# Fitting a helical minibinder to NrdH-redoxin

The site on NrdH-redoxin from Micrococcales posed a problem of mixed chemistry. A tryptophan, a tyrosine and leucines lay among arginines, glutamates and a histidine, so a binder had to cover nonpolar surface while accommodating the polar groups around it. The candidate was a 71-residue minibinder that faced the site with its first and third helices and its C-terminal loop.

Target sequence: MTRVVLYGRAGCHLCDEAREVVRTVCAETGDAWHEVDIDAGTADGRDLVAELGELVPVVEVDGVQQGYWRIDAARLRRTLTSARPRPLA

Starting binder sequence: SKPSLRNKLEEIRKILRYFERKLKAGEGGFSDEQIRMAREIRRQVENYPGEISEREAIEMLFRLAEALAPP

This is the structural model for those sequences.
Amino acid sequence: MTRVVLYGRAGCHLCDEAREVVRTVCAETGDAWHEVDIDAGTADGRDLVAELGELVPVVEVDGVQQGYWRIDAARLRRTLTSARPRPLA
Amino acid sequence: SKPSLRNKLEEIRKILRYFERKLKAGEGGFSDEQIRMAREIRRQVENYPGEISEREAIEMLFRLAEALAPP
Repeated sequence: MTRVVLYGRAGCHLCDEAREVVRTVCAETGDAWHEVDIDAGTADGRDLVAELGELVPVVEVDGVQQGYWRIDAARLRRTLTSARPRPLA
Repeated sequence: SKPSLRNKLEEIRKILRYFERKLKAGEGGFSDEQIRMAREIRRQVENYPGEISEREAIEMLFRLAEALAPP
């Protein structure tokens, strides 16, 4: 599935900035990503607002959290390129 | 545009509420400088809410987010 998940919510300025970081880095590395609006639904019946509401934006790579609130582009790029499943020659 | 400032002030208040809860519980590991910065921002938001520009609110939000982020 997608390697990168951004958890966020509407009307969140930090989330808007994190989305730009994720979009830009993933475009550079060629990795797929998607965003989950924690207010729009649940994952496996969990209440994401209760779990993540004070912590968004949260970025996960391969199920591992990479940061909260302010996302470091250089760190994210390093994680994606060192764990890439198949580089193209 | 008009609601965007209110949303940013709300984000600031959410981070400050998280900070207060962690500080009271003895958890966060905040330095004296981090505490002083958070208290200064809280004082400005409480005392001057009508005088804060959108640019200033963004700056406050980023300073709080960088200083108080979970480890």

Both the complexes and the binding outcomes below were computed, not measured. Each step made one substitution in the best design so far and was compared with that design.

## Step 1: A65W

With A65W, the binder's predicted affinity for the target fell sharply. Ala65, on helix 3, had rested against the target's Leu14 and Trp69, and the tryptophan variant could not be placed on the target reliably. A space that suited a methyl group probably had no room for an indole ring. Alanine stayed.

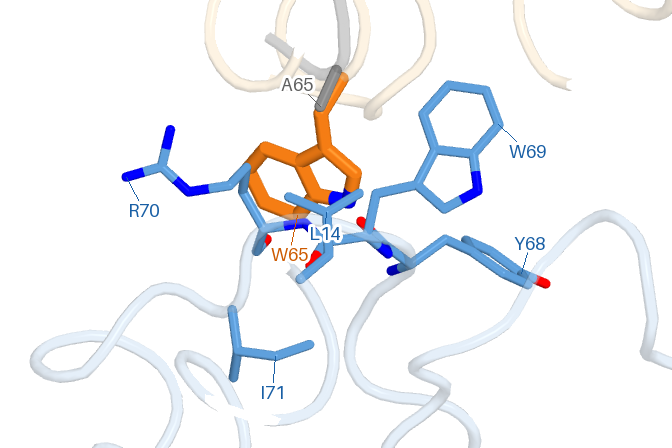
A65W laid onto the earlier design's pose, with the old side chain in gray, the new one in orange, and target residues including Leu14, Trp69 and Arg70 in blue. Dashes in these pictures mark polar contacts in a single prediction; the description keeps to bonds found in a majority of the models.

## Step 2: Y18V

The modelled interaction between the target and the Y18V variant benefited greatly. Tyr18, on helix 1, had leaned only on the target's Trp69, whereas valine reached Glu54 and Leu55 as well. Elsewhere, the binder's Arg17 gained a salt bridge to target Glu54, and the backbone of its Pro71 formed a hydrogen bond to target Arg75.

The compact, branched side chain plausibly let the helix settle more snugly. Although the binder's Leu61 lost contact with target His13, this variant became the best design so far.

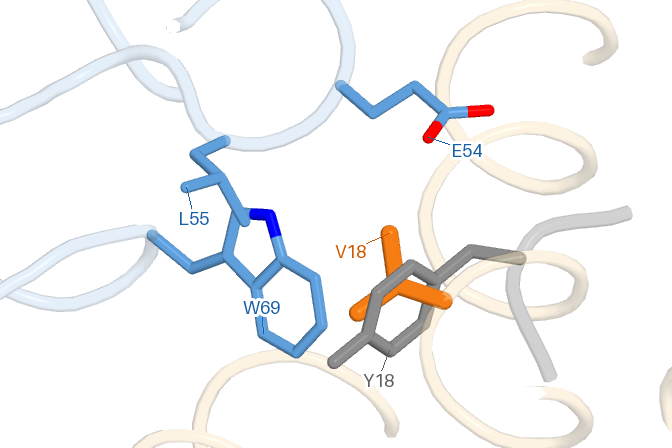
Y18V beside the target's Glu54, Leu55 and Trp69.

## Step 3: Q44L

In the predictions, the Q44L variant looked like a better binder than the best design so far. Position 44 sat on helix 2, where neither glutamine nor leucine made a consistent contact with the target. The binder's Leu61 regained its contact with target His13, but that alone was a thin explanation. Leucine favors helices and may have acted through the binder's own fold. Q44L was carried forward with Y18V.

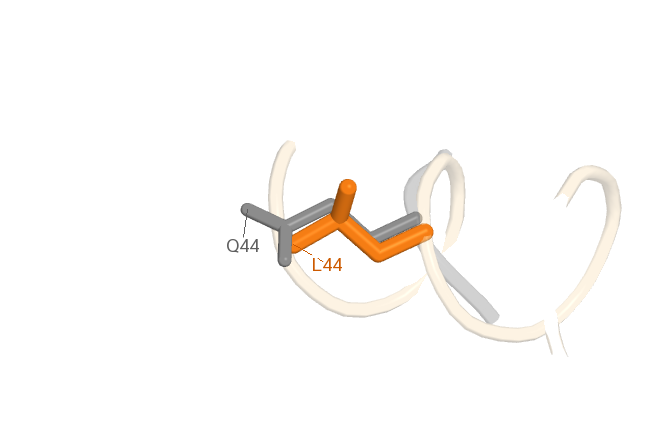
Q44L, with no target residue near enough to be drawn.

## Step 4: K14A

The computed outcome of K14A was a complex of about the same stability. Lys14, on helix 1, lay against the target's Glu54 and near the like charge of its Arg9. Alanine kept the Glu54 contact and removed the charge. Either the repulsion was minor, or relieving it was offset by a lost attraction to the glutamate. Lysine was retained.

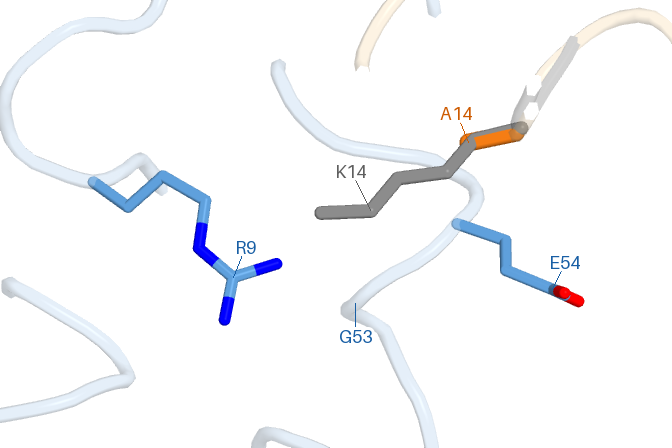
K14A with the target's Arg9, Gly53 and Glu54.

## Step 5: P70L

For this binder, P70L was predicted to hinder binding severely. Pro70, in the C-terminal loop, had sat against the target's Tyr68, and with leucine no dependable binding arrangement emerged. Proline both restricts the backbone and pairs well with aromatic rings, so the substitution may have cost shape and contact together. It was set aside.

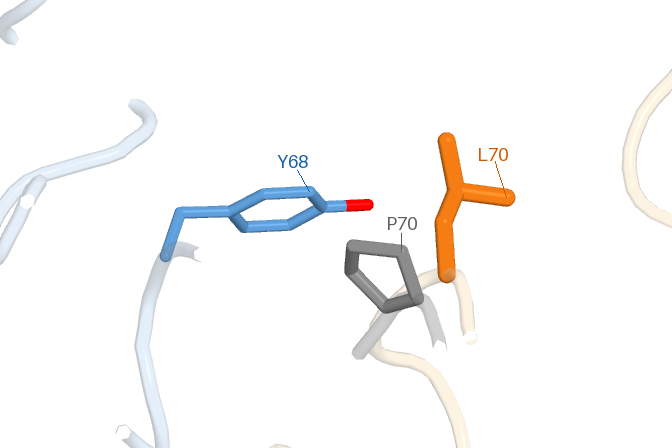
P70L next to the target's Tyr68.

## Step 6: I58V

With I58V, the predicted affinity stayed about where it was. Ile58, on helix 3, touched the target's His13, and valine did the same with one carbon fewer. That carbon apparently contributed little, and the design kept isoleucine.

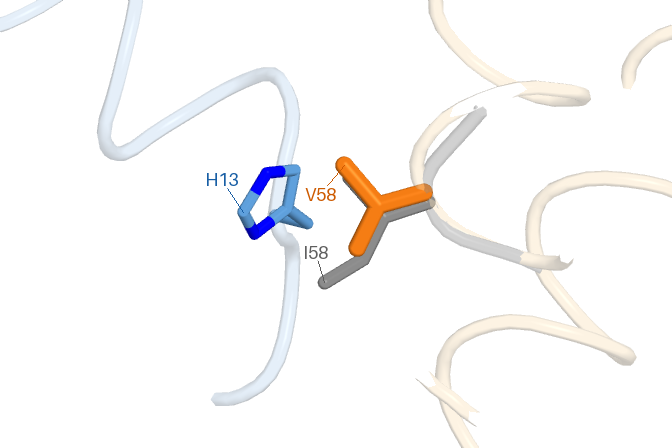
I58V beside the target's His13.

## Step 7: K22R

The computed interaction between the target and the K22R variant suffered. Lys22, on helix 1, only grazed the target's Tyr68, and arginine did no more. Both carry a positive charge, and the contacts did not explain the loss. Lysine stayed.

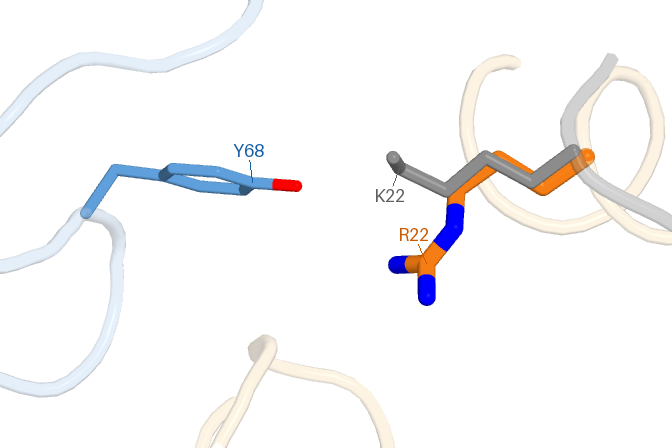
K22R near the target's Tyr68.

## Step 8: E66K

As modelled, the E66K variant looked like a far worse binder than the best design so far. Glu66, on helix 3, had lain against the target's Arg70 and formed a salt bridge with it. The lysine variant had no well-defined placement on the target. Reversing the charge most likely turned an attraction into a repulsion, and glutamate was kept.

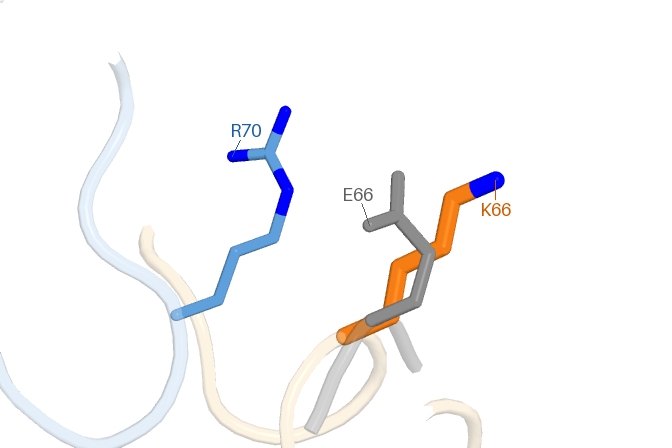
E66K laid onto the earlier design's pose, with the target's Arg70.

## Step 9: I58Y

I58Y left the predicted stability of the complex essentially unchanged. Unlike isoleucine, tyrosine made no lasting contact with the target's His13, and the binder's Leu61 lost touch with that histidine too. Neither contact therefore seemed essential to the interface. The substitution was not adopted.

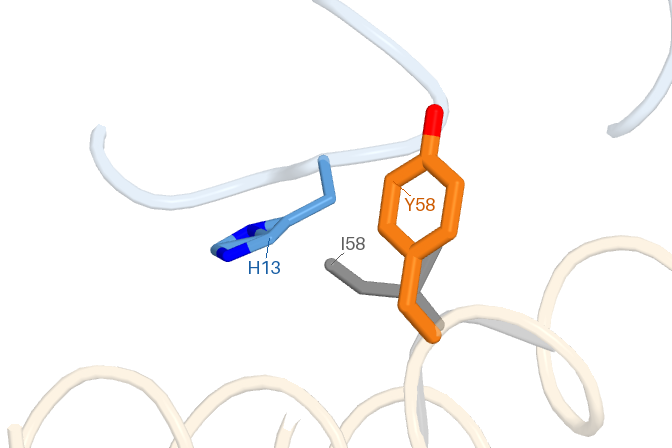
I58Y with the target's His13.

## Step 10: N7L

For this binder, N7L was expected to hinder binding. Asn7, on helix 1, had brushed the target's Gly11, while leucine found no consistent partner. The binder's Glu11 gained a hydrogen bond to target His13 but lost one to the backbone of Leu14, and binder Leu61 came away from His13.

A small polar side chain may suit the exposed backbone of a glycine-containing loop better than a hydrocarbon does, although so light a contact left this uncertain. Asparagine remained.

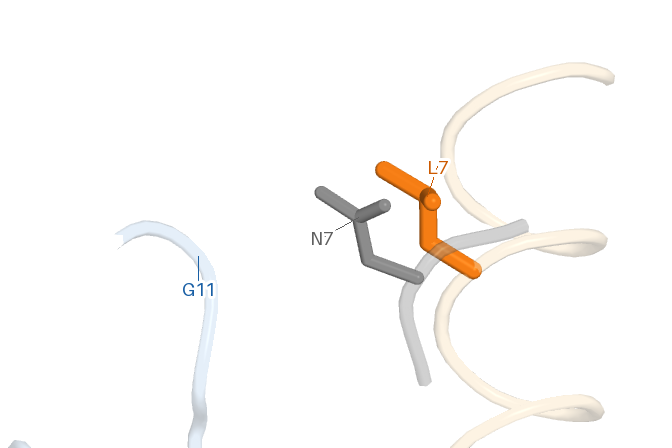
N7L near the target's Gly11.

## Step 11: I58A

With I58A, the computed affinity held roughly steady. Alanine only just reached the target's His13, on which isoleucine had rested. Since valine, tyrosine and alanine all fared about as well as isoleucine, binder position 58 appeared to be a tolerant spot at the edge of the interface. Isoleucine was left in place.

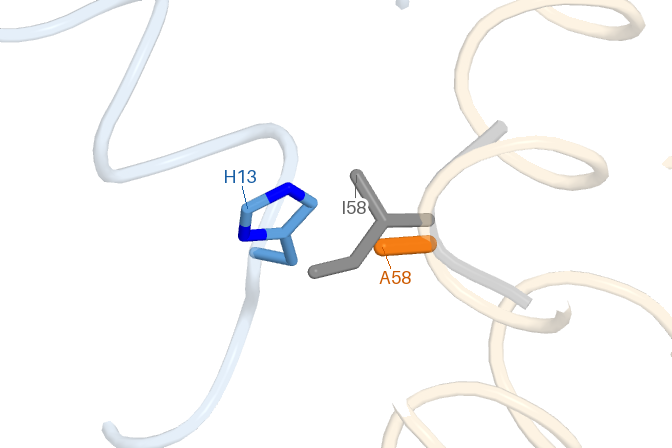
I58A alongside the target's His13.

## Step 12: V18L

The predicted interaction between the target and the V18L variant suffered badly. Valine had contacted the target's Glu54, Leu55 and Trp69, but leucine kept only Trp69, as the original tyrosine had. Hydrophobicity alone was evidently not enough. Both longer side chains probably fitted poorly in a space suited to a short, β-branched one, and valine stayed.

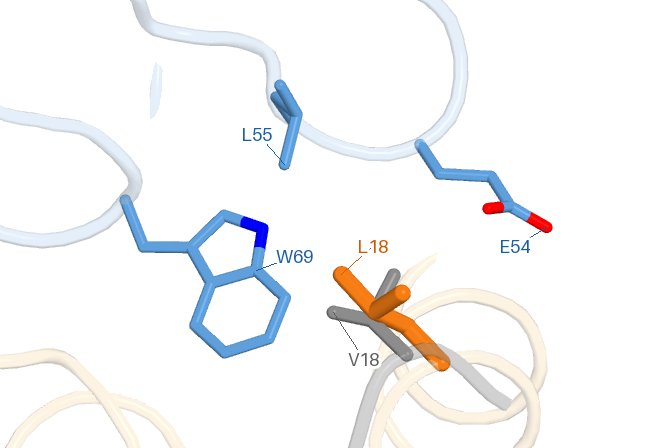
V18L with the target's Glu54, Leu55 and Trp69.

## Step 13: E11Y

The E11Y variant was predicted to be a much worse binder than the best design so far. Glu11, on helix 1, had nestled against the target's Cys12 and His13 and hydrogen-bonded to the backbone of His13 and Leu14. A carboxylate suits such a spot, since the first turn of a helix offers unpaired amide groups.

With tyrosine the binder shifted on the target. The ring lay against target Leu55 instead, and the binder's Leu61 lost both His13 and Leu14. The bulky ring presumably could not fit where glutamate had been, and it was not kept.

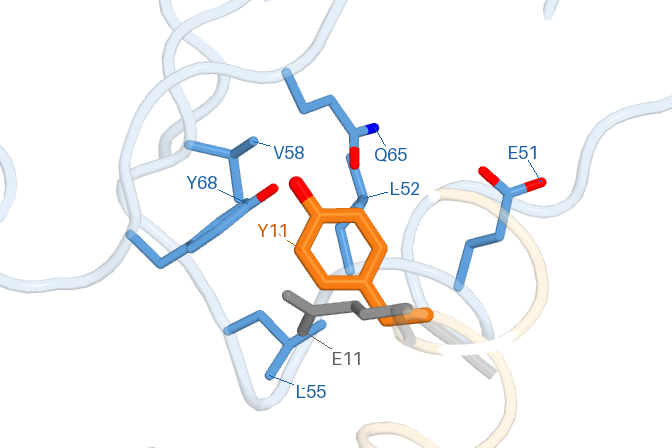
E11Y with the old binder laid onto the new pose, among target residues including Leu52, Leu55 and Tyr68.

## Step 14: E11Q

The outcome of E11Q was a modelled complex about as stable as before. Glutamine gave up glutamate's hydrogen bonds to the target's His13 and Leu14 backbone, instead resting on Leu14 and bonding to the backbone of Val56. The binder's Leu61 again lost target His13.

The negative charge thus seemed dispensable. Taken with the tyrosine result, this suggested a need for a slender polar side chain able to reach the target's backbone. Glutamate was retained.

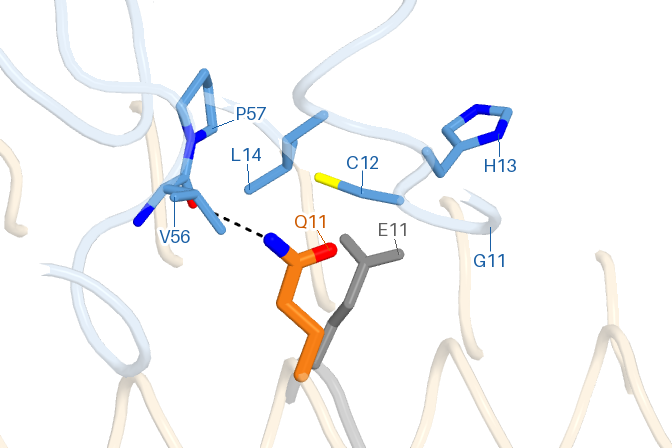
E11Q among target residues including Cys12, His13, Leu14 and Val56.

## Step 15: K8A

For this binder, K8A was predicted to help binding. Lys8, on helix 1, had lain against the target's His13, which alanine scarcely touched. The binder's Ser4, however, now hydrogen-bonded to that histidine through both backbone and side chain, and its Asn7 bonded to the backbone of target Gly11. On helix 3, Ala65 lost its packing against target Trp69, and Glu66 lost its packing against target Arg70 while keeping the salt bridge.

Removing the long lysine may have let the start of helix 1 approach closely enough to form the new bonds. K8A joined Y18V+Q44L in the best design so far.

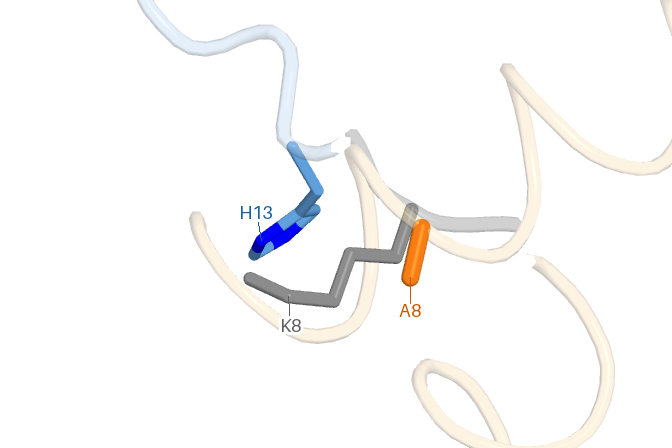
K8A beside the target's His13.

## Step 16: L61F

With L61F, the expected affinity dropped steeply. Phenylalanine, on helix 3, contacted the target's His13 and Leu14 just as leucine had. The losses appeared on helix 1, where Ser4 no longer bonded to target His13, nor Glu11 to the backbone of target Leu14. The larger ring may have wedged this part of the interface apart. Leucine stayed.

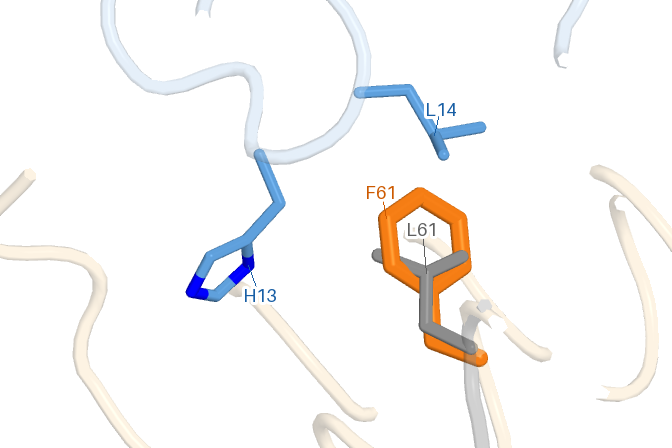
L61F with the target's His13 and Leu14.

## Step 17: E66D

The modelled interaction between the target and the E66D variant was largely unaffected. Aspartate, though shorter than glutamate, preserved the salt bridge to the target's Arg70, and the binder's Ala69 gained a contact with that arginine. Together with E66K, this suggested that charge mattered more than length here. The substitution was not carried forward.

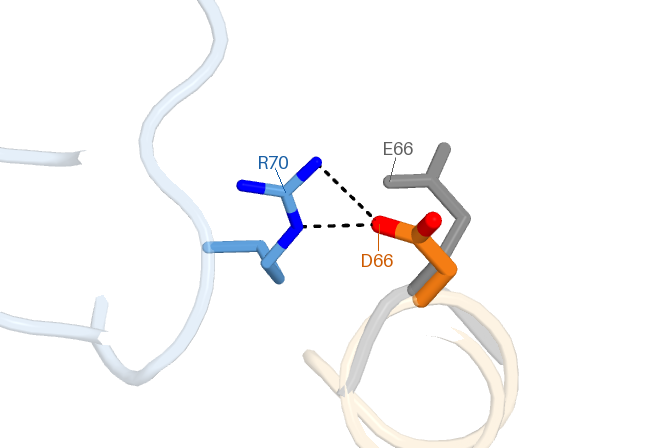
E66D next to the target's Arg70.

## The resulting design

The best design overall was K8A+Y18V+Q44L. It was predicted to bind far better than the starting design, and its interface was modelled with confidence.

Final binder sequence: SKPSLRNALEEIRKILRVFERKLKAGEGGFSDEQIRMAREIRRLVENYPGEISEREAIEMLFRLAEALAPP

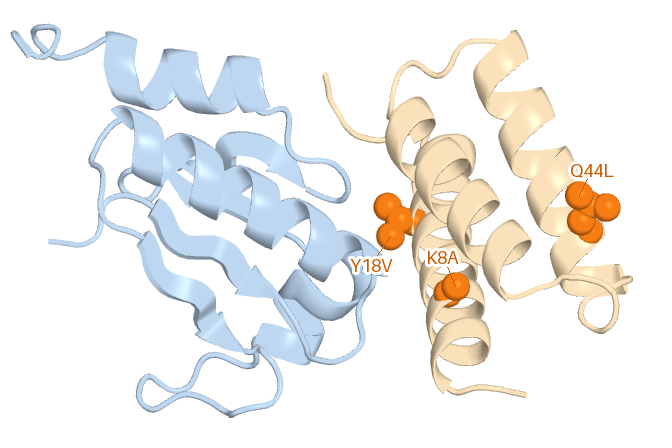
The whole final complex, with the target in pale blue, the binder in pale orange and the side chains changed by K8A+Y18V+Q44L as orange spheres.

## What this target wants from a binder

The predictions favored compact nonpolar side chains at the center of the interface. Binder position 18 did best with valine, against the target's Glu54, Leu55 and Trp69. Alanine at 65 and leucine at 61 suited the surface around target Leu14, and proline at 70 suited target Tyr68. The binder's Ile15, Phe62 and Ala69 also packed against the target, but were never varied.

Around that center, the predictions favored glutamate or glutamine at binder position 11, to bond with the target's backbone, and an acid at 66, to pair with target Arg70. Alanine was preferred to lysine at 8, with the binder's Ser4 and Asn7 then bonding to target His13 and Gly11. The binder's Arg17 and Arg21 formed salt bridges with target Glu54, though their importance went untested. Away from the interface, leucine was preferred to glutamine at 44, while positions 14 and 58 tolerated the substitutions tried.

The changes to avoid, by these predictions, were above all extra bulk at binder positions 11, 18, 61 and 65, a positive charge at 66, and leucine in place of Pro70. Leucine at 7 and arginine at 22 carried smaller but clear predicted costs.